# A nanobody at the surface of a GFA family protein

A tryptophan on a loop marks this site on a GFA family protein from Alphaproteobacteria. Around it, the target presents helical leucines, a histidine, and strands bearing aromatic and charged side chains. The binder was a nanobody, numbered sequentially along its chain. All structures and effects on binding were computed, not measured.

Target sequence: MQILTGGCACGALRYQVRAAVIDAGYCHCLLCQRTTGAPVLAWASIPIEGVAYVAGTPSVYRSSAWGERRFCGTCGAQIDYRDREAPTSVSINIATLDEPGAIPPARHIFTAHRLPWFEVADDLPRHDAGA

Starting nanobody: QVQLQESGGGLVQAGGSLRLSCAASGSDVENRFNGWYRQAPGKQRELLASIALYDVTTYADSVKDRFTISRDNAKNTVYLQINSLKPEDTAVYYCNSAPIDSPSSKRGYWGQGTQVTVSS

Predicted starting complex, target first:
């Protein structure tokens, strides 16, 4: 199995992915928009034991009663999301991978909050909220 | 267990108004995606309005001048005010509650629906 690598913009955080991606998608939700400043976030879900930070310790933003978003405290790059009440997987932000083109999203979630000027031209399934 | 109960539907003449309510139990409406949908016979269920984090609202183009979504966190209830009703608004109206940002919707719930019938 290939090890995927990635990190933040400044190099302070580095991680490795040592397990297969089990799901991937585009999230249009308000939190993804607000925490990144981008209209959409592409994520990949990986078993939690398959992701390890090999340099640095991420800062944590608790975005809901169960959700955590981890980011670089130095450069601000948001790296992952995890559900503290269902801690079997972690969602890595695909664009933080060194080779992000290797993991294409398979669906759109939270399209109820899609910005009206931003549309992705594909035939992937769309979900108004989570899948 | 979480339950959503819609109410406020009924028969109304064209041009009239109704206020639909979605009362939640077992989960707070605050800090969630709450949506109102409708489904006419033989049609797909369509999202009409949503309210989410920071009380940010969205509306389908077909209803945005006539419908208003709101929520009352103290009463744990989401409302849909539906004004200037037309016969084509006739449908079963459903409320939905979902986590705001979870890729998995294990905490997503639907109500049983309330009928709205608009006579010409």
């Amino acid at each position: 199995m290939q090890i995927l690598t990635g990190g933040c913009a400044c190099g302070a955080l580095r991680y490795q992915v040592r397990a297969a991606v089990i799901d991937a998608g585009y999230c249009h939700c308000l939190l993804c928009q607000r925490t990144t400043g981008a209209p959409v976030l592409a994520w990949a879900s990986i078993p939690i034991e398959g992701v390890a930070y090999v340099a640095g310790t991420p800062s944590v933003y608790r975005s809901s009663a169960w959700g955590e978003r981890r980011f670089c405290g130095t450069c601000g790059a948001q790296i992952d999301y995890r559900d503290r009440e269902a801690p079997t997987s972690v969602s890595i932000n695909i664009a933080t991978l060194d080779e992000p083109g290797a993991i294409p999203p398979a669906r759109h979630i939270f399209t109820a909050h899609r910005l009206p000027w931003f549309e992705v031209a594909d035939d992937l399934p769309r979900h108004d909220a989570g899948a | 267990q979480v339950q959503l109960q819609e109410s406020g539907g009924g028969l109304v003449q064209a041009g009239g108004s109704l206020r639909l309510s979605c009362a939640a139990s077992g989960s707070d409406v605050e800090n969630r995606f709450n949506g109102w949908y409708r489904q006419a016979p033989g049609k797909q269920r369509e999202l009409l309005a949503s309210i989410a984090l920071y009380d940010v609202t969205t509306y389908a183009d077909s209803v945005k001048d006539r419908f208003t979504i709101s929520r009352d966190n103290a009463k744990n209830t989401v409302y849909l005010q539906i004004n200037s009703l037309k016969p084509e608004d006739t449908a079963v109206y459903y409320c939905n509650s979902a986590p705001i940002d979870s890729p998995s919707s294990k905490r997503g719930y639907w109500g049983q629906g309330t009928q709205v019938t608009v006579s010409s």

## 1. D101S+P103A

In the binder's CDR3, D101 formed a salt bridge with target R69 and hydrogen bonds with S63 and Y81, while P103 lay against target W43 and Y81. Predicted binding deteriorated, and the starting design remained the running best. No reliable pose emerged; lost charge pairing or reduced packing could have been responsible.

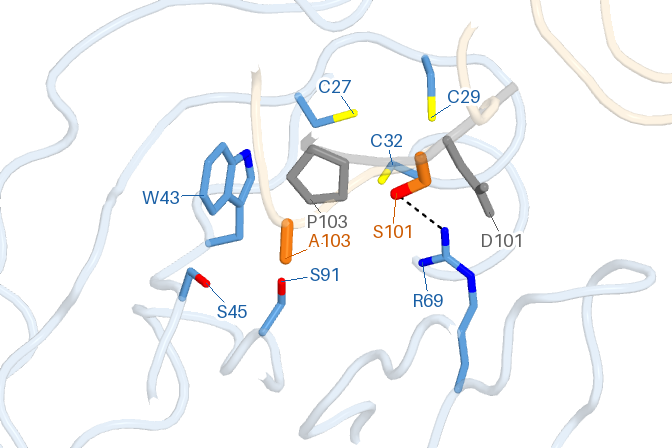
D101S+P103A near target W43 and R69, with old side chains gray, new ones orange and target residues blue. Only one of the repeated predictions is pictured each time, with dashes for its possible hydrogen bonds; the text goes by what most predictions agree on, which may be fewer bonds.

## 2. F33W+V56F

F33 in CDR1 rested on target A112, H113 and A129; V56 in CDR2 touched target L30. In silico, the pair made little difference and was not kept. W33 added target F110 and a hydrogen bond to H113, which F56 also reached. Larger rings apparently fitted without net benefit.

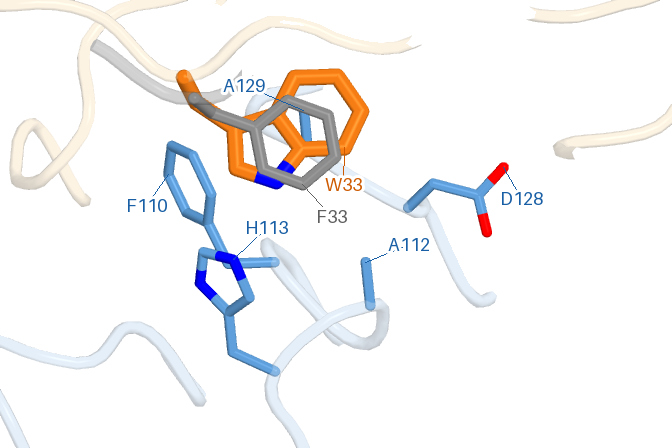
F33W beside target F110, A112 and H113.

## 3. A52G+L53V+D101T

A52 contacted target H113, L53 met target L31, and D101 paired with target R69. The substitutions greatly weakened predicted binding and were dropped. The complex could not be modelled confidently. Removing the carboxylate was again a suspect, as was trimming CDR2.

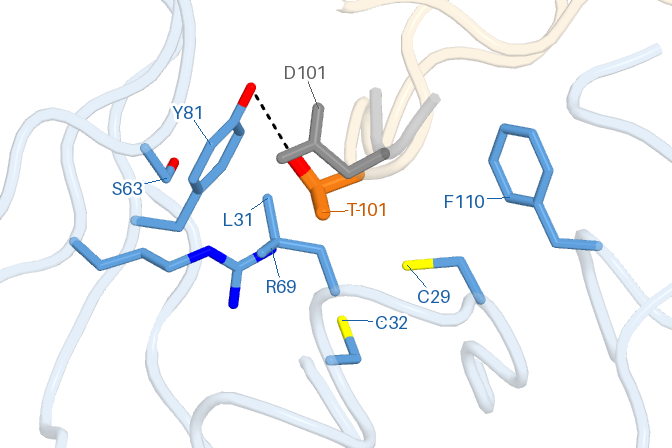
D101T near target S63, R69 and Y81.

## 4. V29I+K106E+G108D

None of these binder residues touched the target consistently. By the model's reckoning, the variant bound about as well as the running best, which stayed. D108 merely grazed target A131, so the charge changes probably lay too far out to matter.

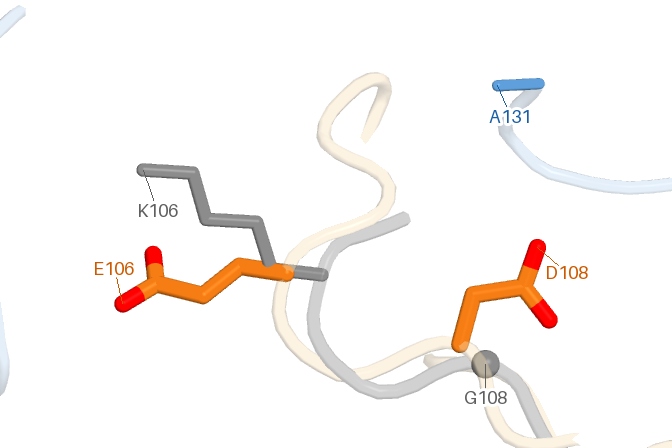
K106E+G108D near target A131.

## 5. S50R

S50 in CDR2 brushed target A112 and H113. Arginine left the nanobody a weaker predicted binder and was rejected. No dependable pose was found; a long, charged side chain may have crowded this spot.

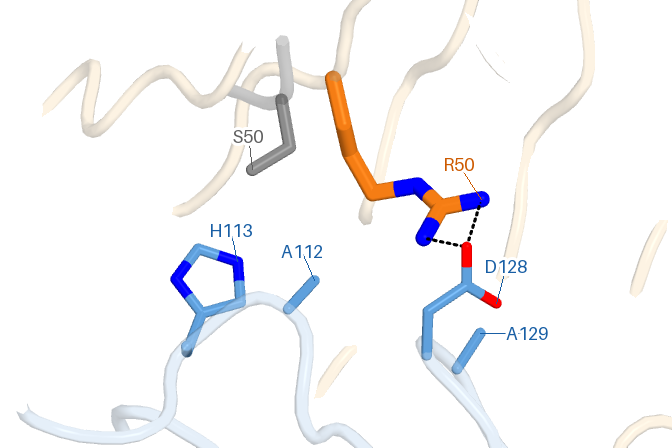
S50R near target A112, H113 and D128.

## 6. L53V+Y54L+S102N

L53 and Y54 leaned on target L31 and R34, respectively, while S102 skimmed target Y81, D83 and nearby residues. The variant was predicted to weaken binding and was discarded. Its pose was uncertain, leaving the cause unresolved, although the smaller CDR2 side chains may have covered the target helix less well.

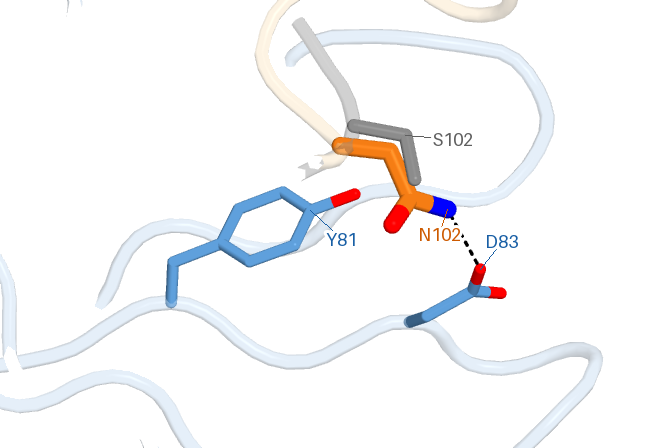
S102N beside target Y81 and D83.

## 7. F33W+S50H

F33 and, more lightly, S50 both met target A112 and H113. Computed binding declined, with no trustworthy pose, and the running best stood. Since W33 had been tolerated in variant 2, bulk at position 50 seemed the likelier problem.

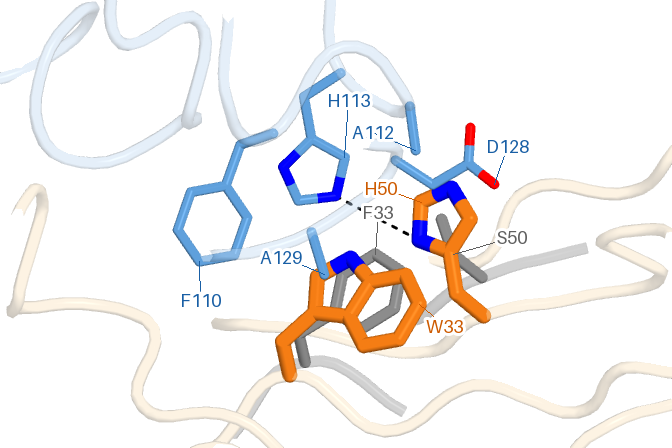
F33W+S50H around target A112 and H113.

## 8. E30D+I100E

E30 in CDR1 had no steady partner, and I100 in CDR3 sat against target L31. In silico, this was a large upgrade, and it became the running best. D30 still lacked a partner, but E100 lay against target C29 and F110, and binder F33 and Y54 gained target F110 and L30, respectively. The interface may have seated better, though neither substitution was tested alone.

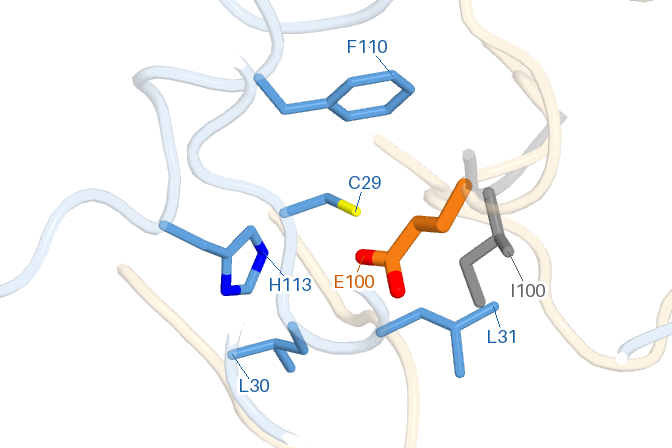
I100E among target C29, L30, L31 and F110.

## 9. E100R+R107W

E100 contacted target C29 and F110; R107 touched target W66 and formed salt bridges with D83 and E85. The pair sharply weakened predicted binding and was dropped. The pose shifted, R100 moved to target W66 and D83, and W107 only grazed G130 and A131. A new salt bridge from R100 to target D83 apparently could not repay the losses.

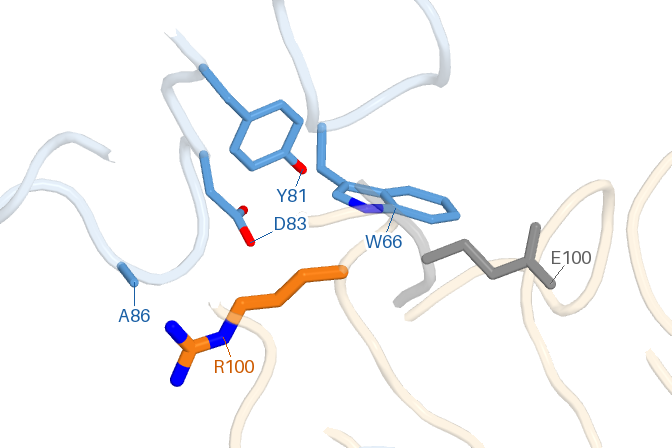
E100R near target W66 and D83, with the old binder laid onto the new pose.

## 10. V56I

V56 now touched target L30 and H113. The model rated the variant about equal to the running best, so valine stayed. I56 kept only the L30 contact, suggesting that extra hydrophobic bulk offered little here.

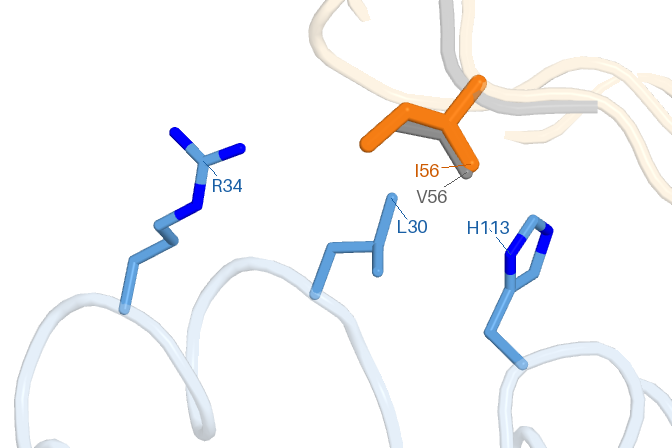
V56I near target L30 and H113.

## 11. Y54F+T58N+P103F

Y54 lay on target L30 and R34, T58 on H113, and P103 on W43 and Y81. Together the substitutions gave a stronger predicted binder and were carried forward. F54 retained target R34, and N58 hydrogen-bonded to the backbone of target A112. F103 kept proline's partners and reached target C27, C32, L41 and S91. Filling that largely nonpolar pocket plausibly helped, but its contribution was not isolated.

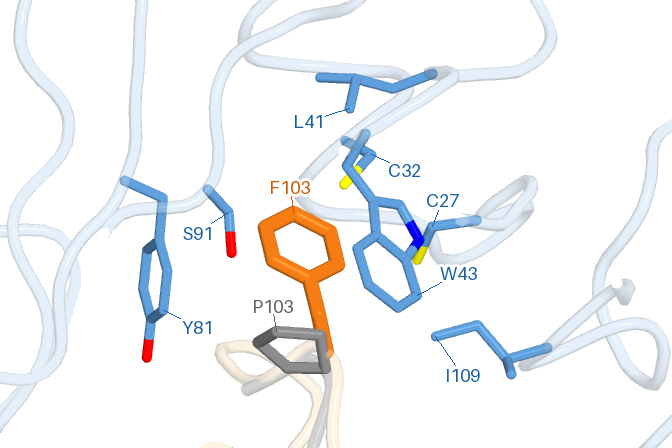
P103F among target C27, C32, L41, W43 and Y81.

## 12. D101W

D101 paired with target R69 amid hydrogen bonds to S63, S64, W66 and Y81. Tryptophan was predicted to weaken binding severely and was rejected. W101 packed against target R69, W43, Y81 and their neighbours, but the polar network vanished. Together with the serine and threonine variants, this suggested a need for the carboxylate.

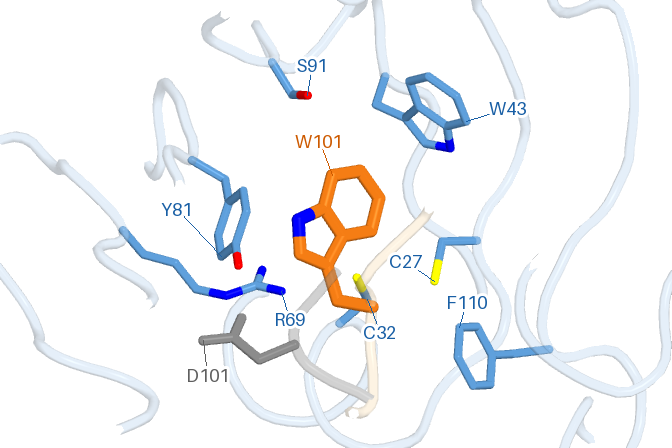
D101W near target W43, R69 and Y81.

## 13. N31S+P99W+E100F

N31 had no regular partner, P99 rested on target W66, and E100 met target C29 and F110. Predicted binding deteriorated greatly, and the variant was discarded. S31 hydrogen-bonded to the backbone of target S63, W99 kept W66, and F100 added L31. These contacts did not explain the decline; losing proline's rigidity or glutamate's charge might have.

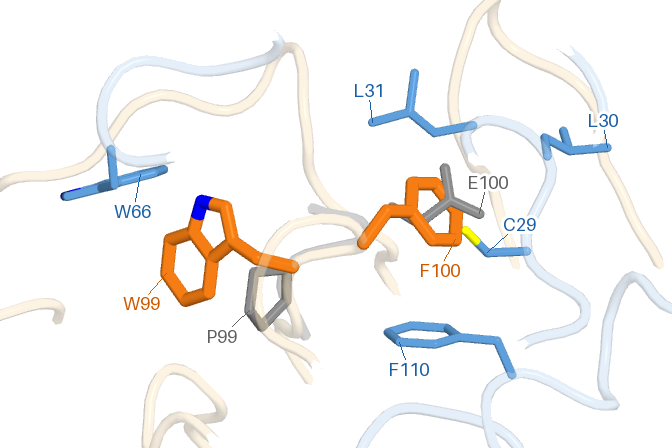
P99W+E100F near target C29, W66 and F110.

## 14. D28I

D28 in CDR1 made no lasting target contact. In silico, isoleucine was an upgrade and joined the running best. I28 also lacked a partner, but binder D30 now met target A65 and W66, and binder R32 hydrogen-bonded to the backbone of target S63. The benefit was probably indirect, through repositioning of CDR1.

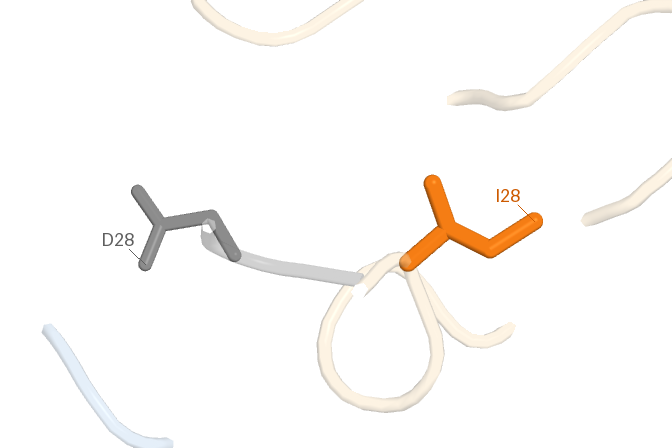
D28I, with the old binder laid onto the new pose and no target residue close enough to draw.

## 15. L53I

L53 lay against target L30 and L31. Its isomer weakened predicted binding and was not kept. I53 retained both partners, but binder D30 and R32 lost their new contacts as N31 moved onto the target's S63–W66 loop. Branching near the backbone, also present in the valine variants, may have disturbed the fit.

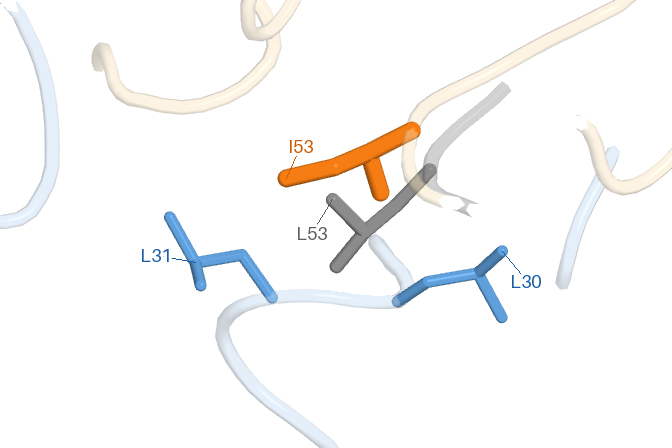
L53I against target L30 and L31.

## 16. F33H+T57Q+N58W

F33 covered target F110, A112, H113 and A129; T57 grazed H113; N58 bonded to the A112 backbone. By the model's reckoning, the variant bound more weakly than the running best, which stayed. H33 retained only target F110, Q57 still grazed H113, and W58 touched A112 without the hydrogen bond. Binder L47 and P99 also lost contacts. Reduced packing and the missing bond could both have contributed.

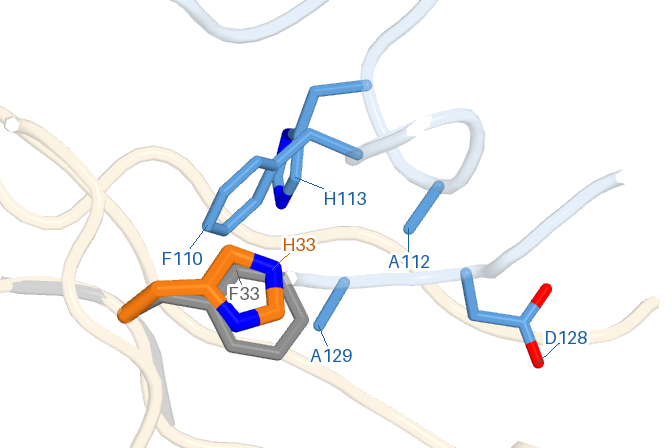
F33H near target F110, A112 and H113.

## 17. R107W

R107 lay on target W66 and paired with D83 and E85. Tryptophan made the nanobody a much weaker predicted binder and was rejected. W107 kept target W66 but forfeited the salt bridges, and binder D30 and R32 lost their contacts. This acidic patch appeared to need a positive partner, which could also account for variant 9.

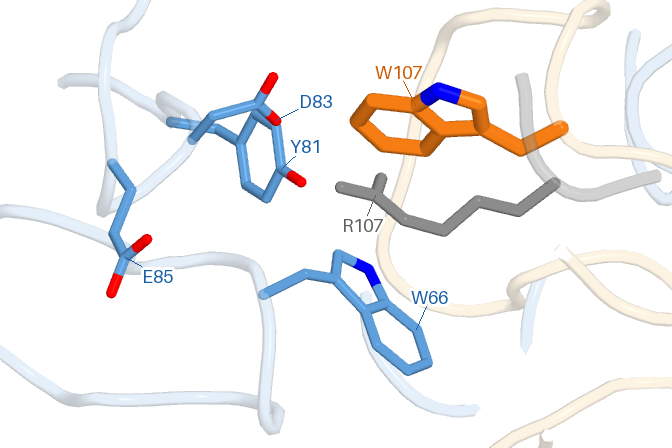
R107W near target W66, D83 and E85.

## The resulting design

The overall best was variant 14, carrying D28I+E30D+Y54F+T58N+I100E+P103F. Its interface was modelled confidently, and its predicted binding far exceeded that of the starting design.

Final nanobody: QVQLQESGGGLVQAGGSLRLSCAASGSIVDNRFNGWYRQAPGKQRELLASIALFDVTNYADSVKDRFTISRDNAKNTVYLQINSLKPEDTAVYYCNSAPEDSFSSKRGYWGQGTQVTVSS

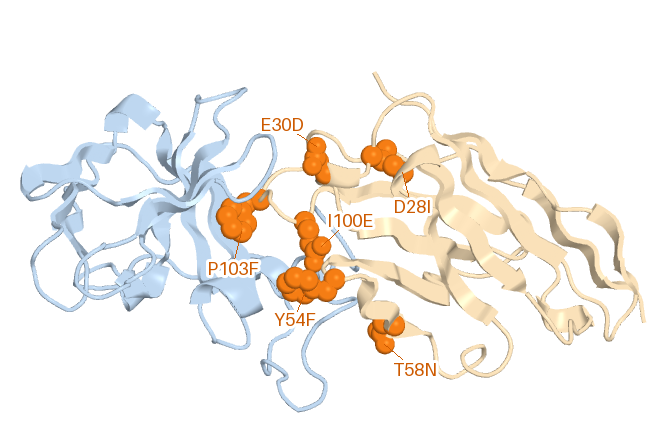
The final complex, with the target pale blue, the binder pale orange and side chains differing from the start as orange spheres.

## What this target wants

The predictions favor two charged anchors in CDR3: D101 facing target R69 and the S63 loop, and R107 facing target D83 and E85. Between them in sequence, F103 filled the pocket by target W43 and Y81, and E100 lay against target C29 and F110, although both arrived with other substitutions.

Elsewhere, the predictions favor leucine at binder position 53 against target L30 and L31, a nonpolar ring at 33 over target F110 and H113, and a small residue at 50. N58 supplied a hydrogen bond to the target backbone, and I28 appeared to help indirectly. The changes to avoid are trading either charged anchor for aromatic bulk, enlarging position 50, and branching near the backbone at 53.